# Nanobody substitutions at the surface of a Paenibacillus phage tail assembly protein

The target is a phage tail assembly protein from Paenibacillus, possibly a single domain of it, and the binder is a 113-residue nanobody. All structures and binding effects described here are inferred by computation; none is experimentally observed.

Target sequence: MTEKKTTTPAEAENEGKHVLKFSKPFKFEDQEPITELVFDWDKVNGRKLIALSERLALNDMDSPIKAVNMKFQAAVCAEAAGVPFQLIEELPGGVFGRATAMAQSFLLGLE

Starting nanobody: EVQLVESGGGVVQPGGSLRLSCVASRIAVSELSVAWYRQTPGNQRDWLATIYRGGRLNYADSVKGRFTVSRDNAKNTVYLQMNSLRPEDTALYYCRDYDTNYWGQGTLVTVSS

Modelled complex:
Amino acid sequence: MTEKKTTTPAEAENEGKHVLKFSKPFKFEDQEPITELVFDWDKVNGRKLIALSERLALNDMDSPIKAVNMKFQAAVCAEAAGVPFQLIEELPGGVFGRATAMAQSFLLGLE
Amino acid sequence: EVQLVESGGGVVQPGGSLRLSCVASRIAVSELSVAWYRQTPGNQRDWLATIYRGGRLNYADSVKGRFTVSRDNAKNTVYLQMNSLRPEDTALYYCRDYDTNYWGQGTLVTVSS
């Protein structure tokens, strides 16, 4: 009897998505720590991007390209990962930087 | 603005089961990250479980294996299924939306022999 060459259920679910693994578990508020975020960029279409921009009340801040706006990038991360915006804001700075860089690549069409 | 209403609390015997409901209005529950908390008098609210809007689940160690969170989009409701209840589970139970920081009014669960 031979075992099939298949990915684990978790790996199959994450196929085609970006996974940001943390070097240290991250604790959001009083919850059990998490060790990764999975960004599903297919969840973030143009309608969602426009809605996020409007909801964040991104004003005439002179970032002429929203793809490099840190607050917008964080909101895109939260949508793609299906987590609260506050969770993204509270990530350790280096992890936040990695997450927003992935969002920037997505927004610029480089993913 | 979202509103959350808890229901389903009551009196049950130790070892029993109870299902709590958290009904959302004005926003689809699939767009909410909802957590369940409980509180006893004189204490802070204790986090129990979360269902993130993306579907990821997180449970406190104290209830893992006994409590299950689920979501029914058609009824716009998040459920907390509580099994193997113990007297120490007696508390006022709340649901909370992390995106708006809205809290429901609470529903009382009493576990007594």

The site combines an acidic loop (Phe28 to Ile34), a largely nonpolar stretch (Ala81 to Leu87), and charged helical residues including Lys48, Arg55 and Glu79. Numbering is sequential along each chain and follows no antibody scheme. Substituted residues belong to the nanobody, and the partners they contact belong to the target. Each mutant is built from and compared with the incumbent, the best design so far.

## 1. Y59F

Tyr59, in CDR2, only grazes the target's Glu32. Computed binding goes down with phenylalanine, and the starting design remains the incumbent. Phe59 is just as peripheral, so its contacts do not explain the loss.

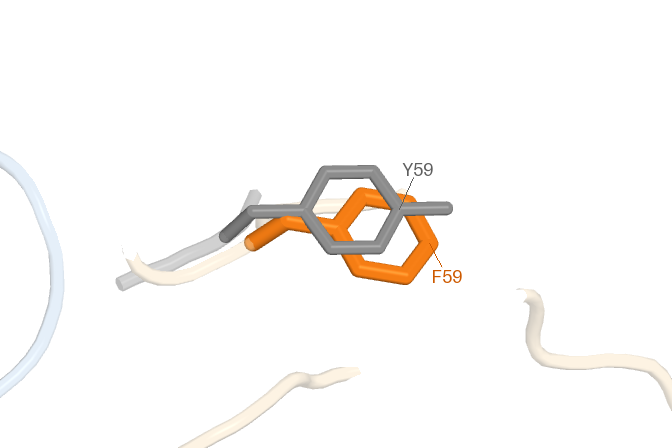
Y59F, with the old side chain gray and the new one orange; target residues, blue in these close-ups, are too distant to appear. The close-ups each come from a single predicted structure, whose polar contacts are dashed; the text follows the consensus of the predictions, so the two can differ.

## 2. R56Q/Y59K

In CDR2, Arg56 hydrogen-bonds to the backbone of Glu36, while Tyr59 brushes Glu32. The predicted effect is positive, and this mutant becomes the incumbent. Gln56 bonds to the Ala81 backbone instead, and Lys59 stays marginal. The new bond may help, but the two contributions cannot be separated.

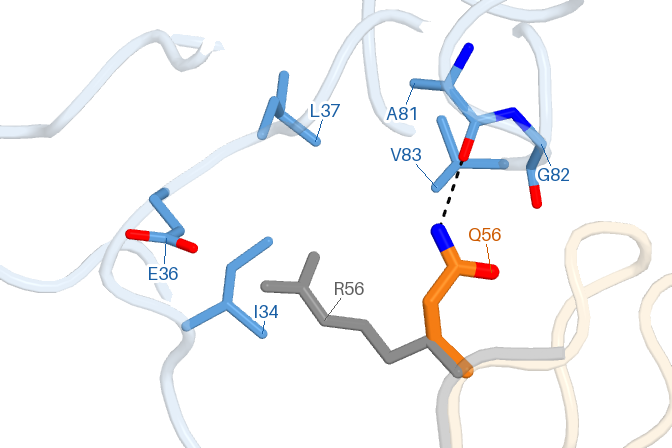
R56Q with target Glu36, Ala81 and Gly82.

## 3. Y52Q/N58S/K59N

Tyr52, in CDR2, packs against Val83, Pro84 and Leu87 and hydrogen-bonds to Gln31. Asn58 lies against Glu32 and bonds to its backbone, while Lys59 hardly reaches it. The mutant scores far below the incumbent and is dropped. No reliable binding pose emerges; losing the ring that covers the nonpolar patch is one plausible cause.

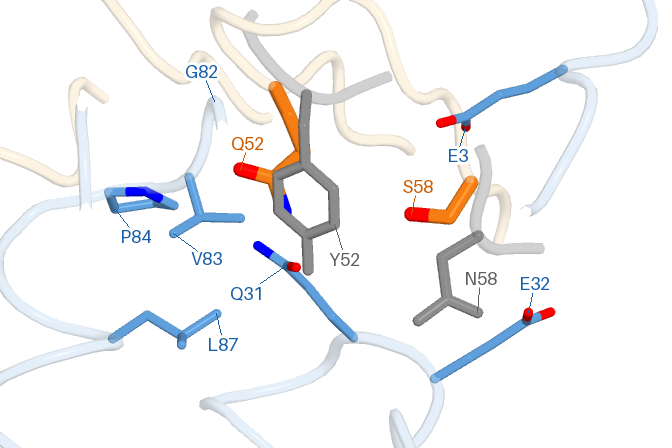
Y52Q/N58S with target Gln31, Glu32, Val83, Pro84 and Leu87.

## 4. T50R/R53E/Y98R

In CDR2, Thr50 hydrogen-bonds to Gln31, and Arg53 forms a salt bridge with Glu79 and bonds to the backbone of Ala78, Gly82 and Val83. Tyr98, in CDR3, packs against Phe28, Glu29, Gln31 and Pro84 and bonds to Gln31. The substitutions are predicted to destabilize the complex greatly and are not kept.

The nanobody docks differently: Arg50 pairs with Glu29, Arg98 lies along Val83 to Gln86, and Glu53 has no lasting contact. Repulsion between Glu53 and the target's Glu79 may disfavor the original pose.

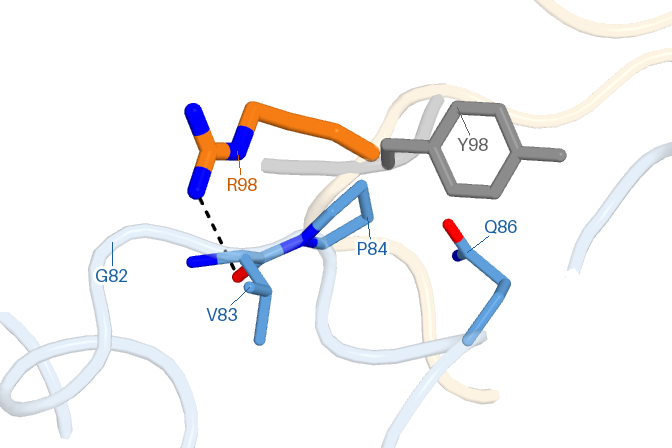
Y98R with target Gly82, Val83, Pro84 and Gln86, the old binder superposed on the new pose.

## 5. Y52E/Y98R/D99I

Tyr52 and Tyr98 both contact Gln31 and Pro84, and Asp99, in CDR3, also rests on Pro84. Computed binding falls sharply, leaving the incumbent in place. The pose is too uncertain to assign contacts. Exchanging both rings for charged groups probably suits the nonpolar surface poorly.

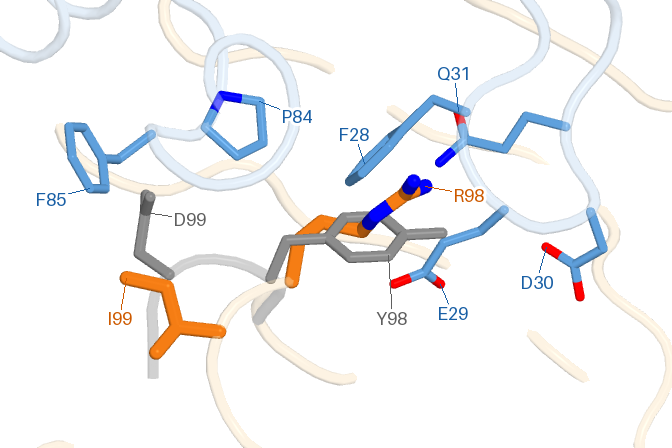
Y98R/D99I overlaid on the earlier pose, with target Phe28, Glu29, Pro84 and Phe85.

## 6. Y98L

Tyr98 spans both halves of the site, from Phe28, Glu29 and Gln31 to Pro84. The leucine mutant is expected to be a stronger binder and becomes the incumbent. Leu98 keeps only the packing against Pro84. A compact nonpolar side chain may fit here with less strain, outweighing the lost contacts.

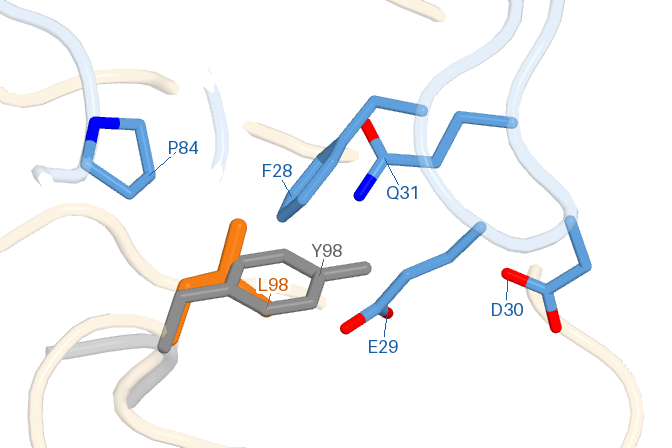
Y98L with target Phe28, Glu29, Gln31 and Pro84.

## 7. R53S

Arg53 pairs with Glu79 and bonds to the backbone of Ala78, Gly82 and Val83. With serine, computed binding is essentially unchanged, and the incumbent stays. Ser53 bonds to the Gly82 backbone through both its main chain and its hydroxyl, while the nanobody's Tyr52 loses its packing on Val83 and Leu87. The salt bridge appears dispensable.

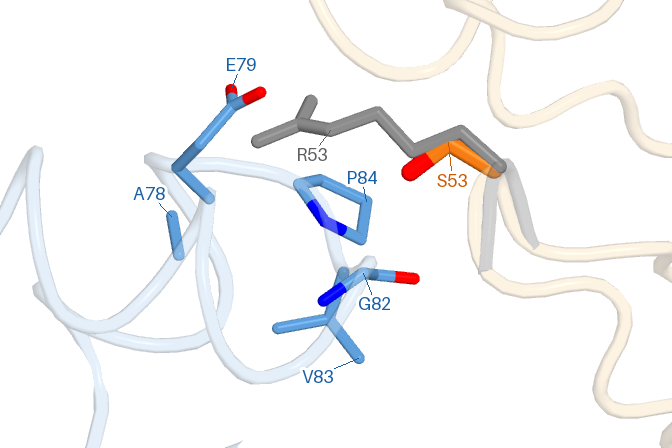
R53S with target Ala78, Glu79, Gly82 and Val83.

## 8. D99E

Asp99 rests on Pro84 and hydrogen-bonds to the Phe85 backbone. The predicted effect is neutral, so the substitution is not adopted here. Glu99 preserves both interactions and adds a bond from its backbone to Gln86, suggesting that either acid fits.

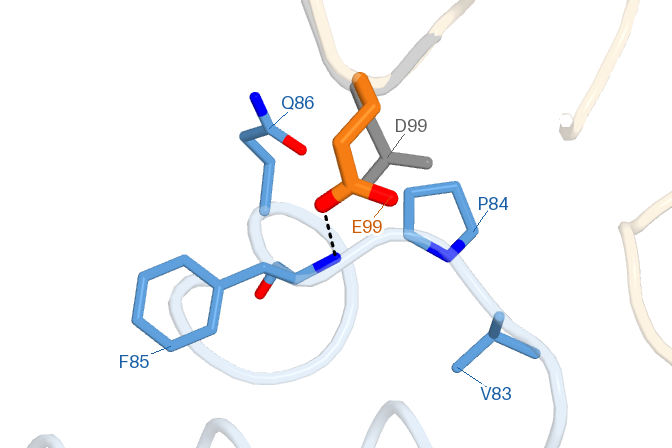
D99E with target Pro84, Phe85 and Gln86.

## 9. R53S/N58Y

Arg53 engages Glu79 and the nearby backbone, and Asn58 bonds to the Glu32 backbone. The mutant scores level with the incumbent and does not replace it.

Ser53 again holds Gly82, while Tyr58 trades the hydrogen bond for packing against Glu32 and Ile34. Elsewhere on the nanobody, Tyr37 gains contacts with Asp30 and Gln31, Trp47 loses Asp30, and Tyr52 loses its bond to Gln31. These changes may roughly cancel.

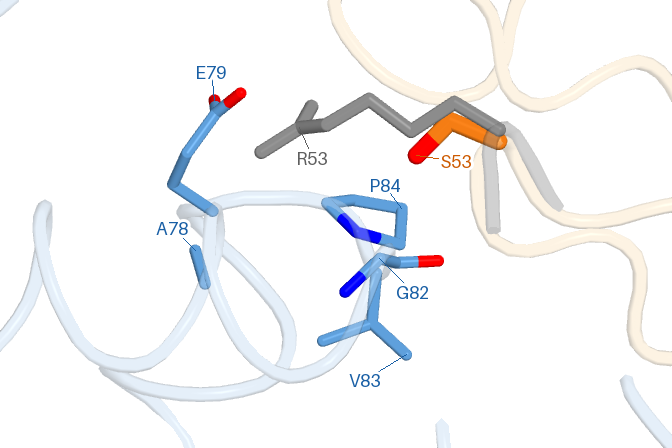
R53S with target Glu79, Gly82, Val83 and Pro84.

## 10. G54F/L98I/D99H

Gly54, in CDR2, makes a backbone-to-backbone hydrogen bond with Gly82. Leu98 and Asp99 flank Pro84, with Asp99 also bonding to the Phe85 backbone. The predicted effect is strongly negative, and the mutant is discarded.

Phe54 packs against Lys43 and Ala80 to Gly82 but lacks the backbone bond, and the nanobody's Arg53 releases Ala78 and Val83. Ile98 and His99 still touch Pro84, but the Phe85 bond is gone. Bulk at position 54 may displace CDR2, though all three substitutions could contribute.

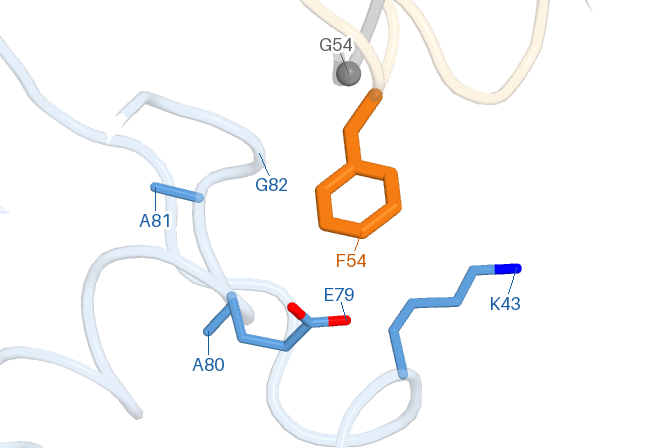
G54F with target Lys43, Ala80, Ala81 and Gly82.

## 11. S33R/G54I

Ser33, in CDR1, sits against Pro84, and Gly54 bonds to the Gly82 backbone. The mutant is expected to be a much weaker binder and is set aside. It has no dependable pose, possibly because large side chains crowd two positions that approach the target closely.

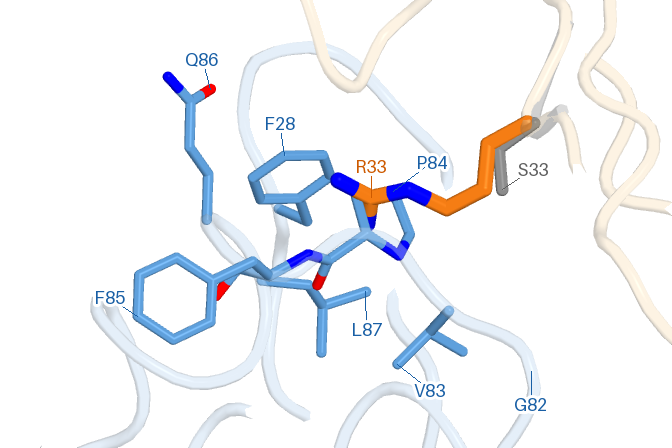
S33R overlaid on the earlier pose, with target Val83, Pro84 and Phe85.

## 12. Q56N

Gln56 hydrogen-bonds to the Ala81 backbone. Computed binding goes down with asparagine, so glutamine stays. Asn56 makes no persistent contact; one methylene shorter, its amide probably cannot reach the same partner.

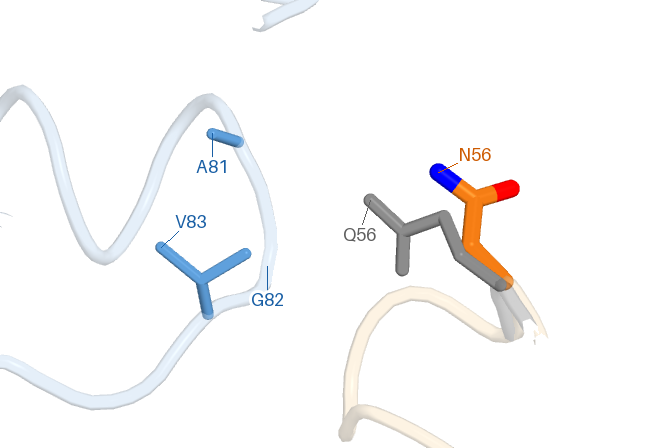
Q56N with target Ala81, Gly82 and Val83.

## 13. Y52F/R53S/D99E

Tyr52 covers Val83, Pro84 and Leu87 and bonds to Gln31. Arg53 pairs with Glu79, and Asp99 contacts Pro84 and the Phe85 backbone. Together the substitutions are predicted to stabilize the complex, making this the new incumbent.

Phe52 retains the nonpolar packing without the Gln31 bond, and Ser53 holds Gly82. Glu99 now forms a salt bridge with Arg55 and bonds through its backbone to Gln86. R53S and D99E were each neutral alone, so the gain may come from Phe52 or from the combination.

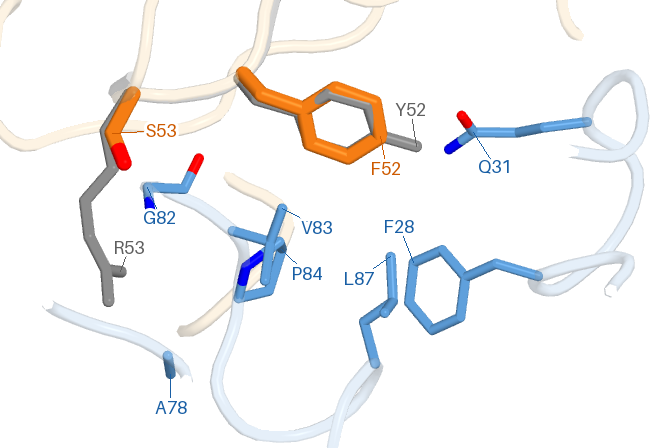
Y52F/R53S with target Gln31, Gly82, Val83, Pro84 and Leu87.

## 14. T50N/N58S/E99G

Thr50 bonds to Gln31, Asn58 to the Glu32 backbone, and Glu99 pairs with Arg55. The mutant scores far below the incumbent and is not retained. Asn50 still bonds to Gln31, but Ser58 only skims the loop, Gly99 cannot form the salt bridge, and the nanobody's Trp47 loses Glu32. Weaker anchoring on both sides of the site is a likely cause.

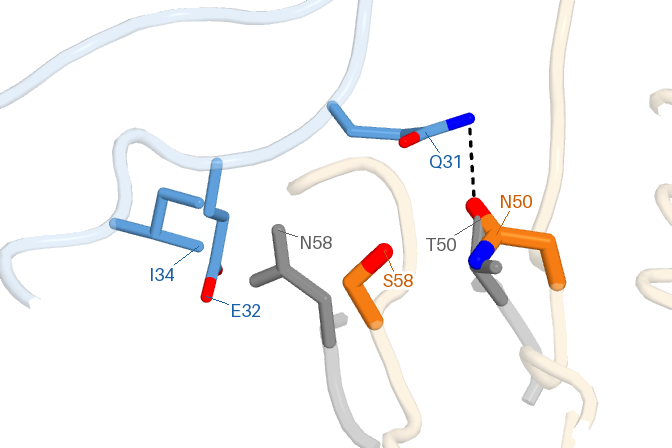
T50N/N58S with target Gln31, Glu32 and Ile34.

## 15. N58Q/L98Y

Asn58 holds the Glu32 backbone, and Leu98 packs against Pro84. The predicted effect is large and negative, so the incumbent stands. Gln58 loses the hydrogen bond and scarcely meets the loop. Tyr98 regains Phe28, Glu29 and Gln31, but it already scored below leucine in the comparison at mutant 6, so both substitutions may be costly.

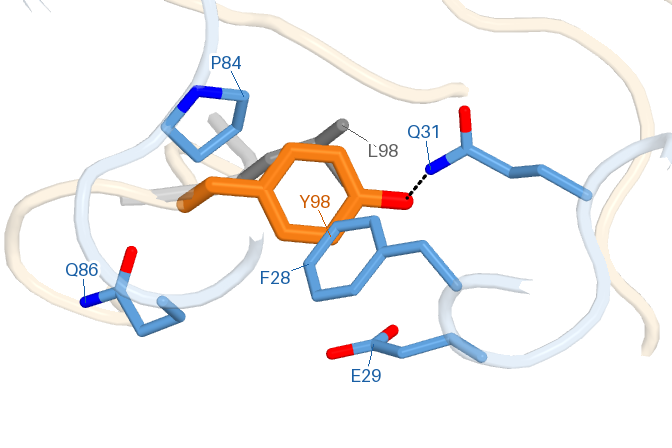
L98Y with target Phe28, Glu29, Gln31 and Pro84.

## 16. N58W

Asn58 packs against Glu32 and bonds to its backbone. Tryptophan is predicted to destabilize the complex severely and is not carried forward. No credible pose results. Tyrosine was tolerated in an earlier background, so the problem may be the broader indole ring rather than the lost bond alone.

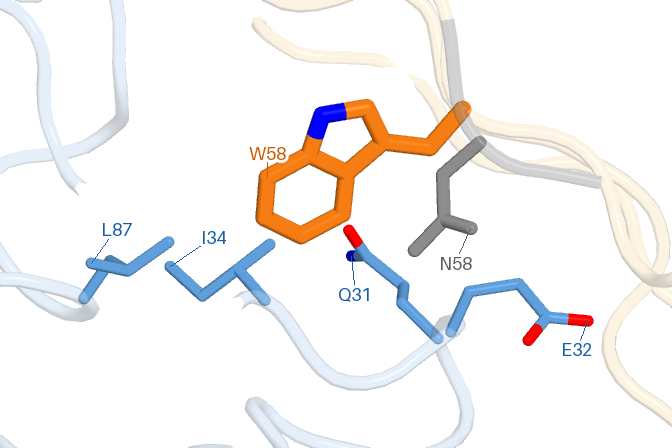
N58W with target Gln31, Glu32, Ile34 and Leu87.

## 17. F52Q/N58L

Phe52 covers Val83, Pro84 and Leu87, and Asn58 anchors Glu32. Computed binding drops steeply, and the incumbent is kept. The pose is again unresolved. Glutamine probably covers the nonpolar patch poorly, and the leucine side chain cannot hydrogen-bond.

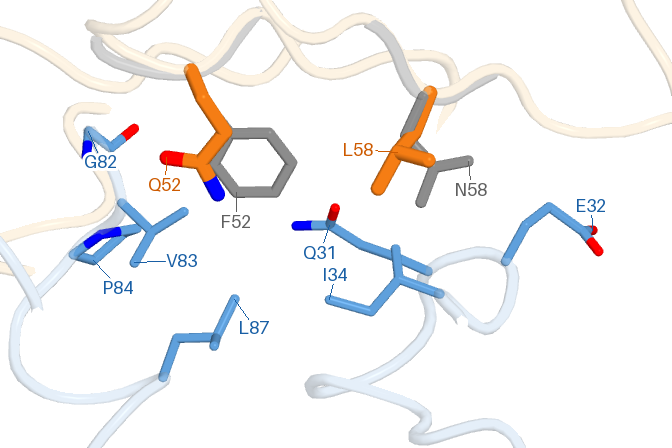
F52Q/N58L overlaid on the earlier pose, with target Glu32, Val83, Pro84 and Leu87.

## The final design and what the target favors

The best design is mutant 13, which carries Y52F/R53S/R56Q/Y59K/Y98L/D99E. It scores far above the starting nanobody, and its interface is predicted with confidence.

Final nanobody: EVQLVESGGGVVQPGGSLRLSCVASRIAVSELSVAWYRQTPGNQRDWLATIFSGGQLNKADSVKGRFTVSRDNAKNTVYLQMNSLRPEDTALYYCRDLETNYWGQGTLVTVSS

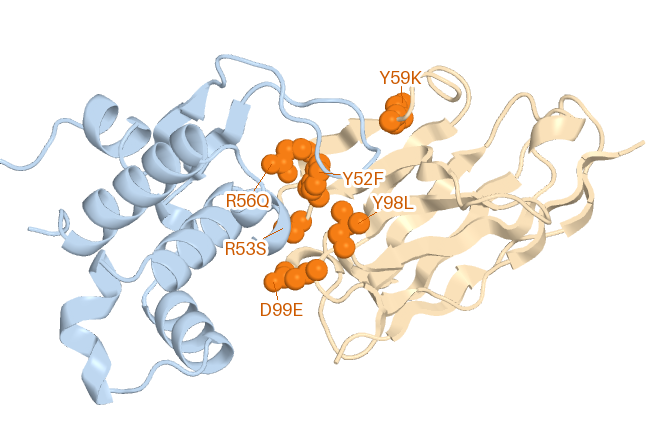
The final complex, with the target pale blue, the nanobody pale orange and the substituted side chains as orange spheres.

The predictions favor nonpolar cover around the target's Pro84: an aromatic ring at nanobody position 52, which also reaches Val83 and Leu87, and leucine over tyrosine at 98. Around this core they favor hydrogen bonds to the target's backbone, from Ser53 and Gly54 to Gly82, Gln56 to Ala81, and Asn58 to Glu32. Position 53 also accepts arginine, and 58 accepted tyrosine in one combination.

Salt bridges complete the modelled interface, joining the nanobody's Glu99, Glu31 and Arg96 to the target's Arg55, Lys48 and Glu29, respectively. The nanobody's Trp47 and Thr50 meet the acidic loop. Glu31, Trp47 and Arg96 were never varied, so their importance is untested.

The clearest things to avoid, from single substitutions, are asparagine at 56, tryptophan at 58 and phenylalanine at 59. Less certainly, because they appear only in combinations, the predictions also disfavor polar or charged replacements for the ring at 52, arginine at 98, and bulky side chains at 33 and 54.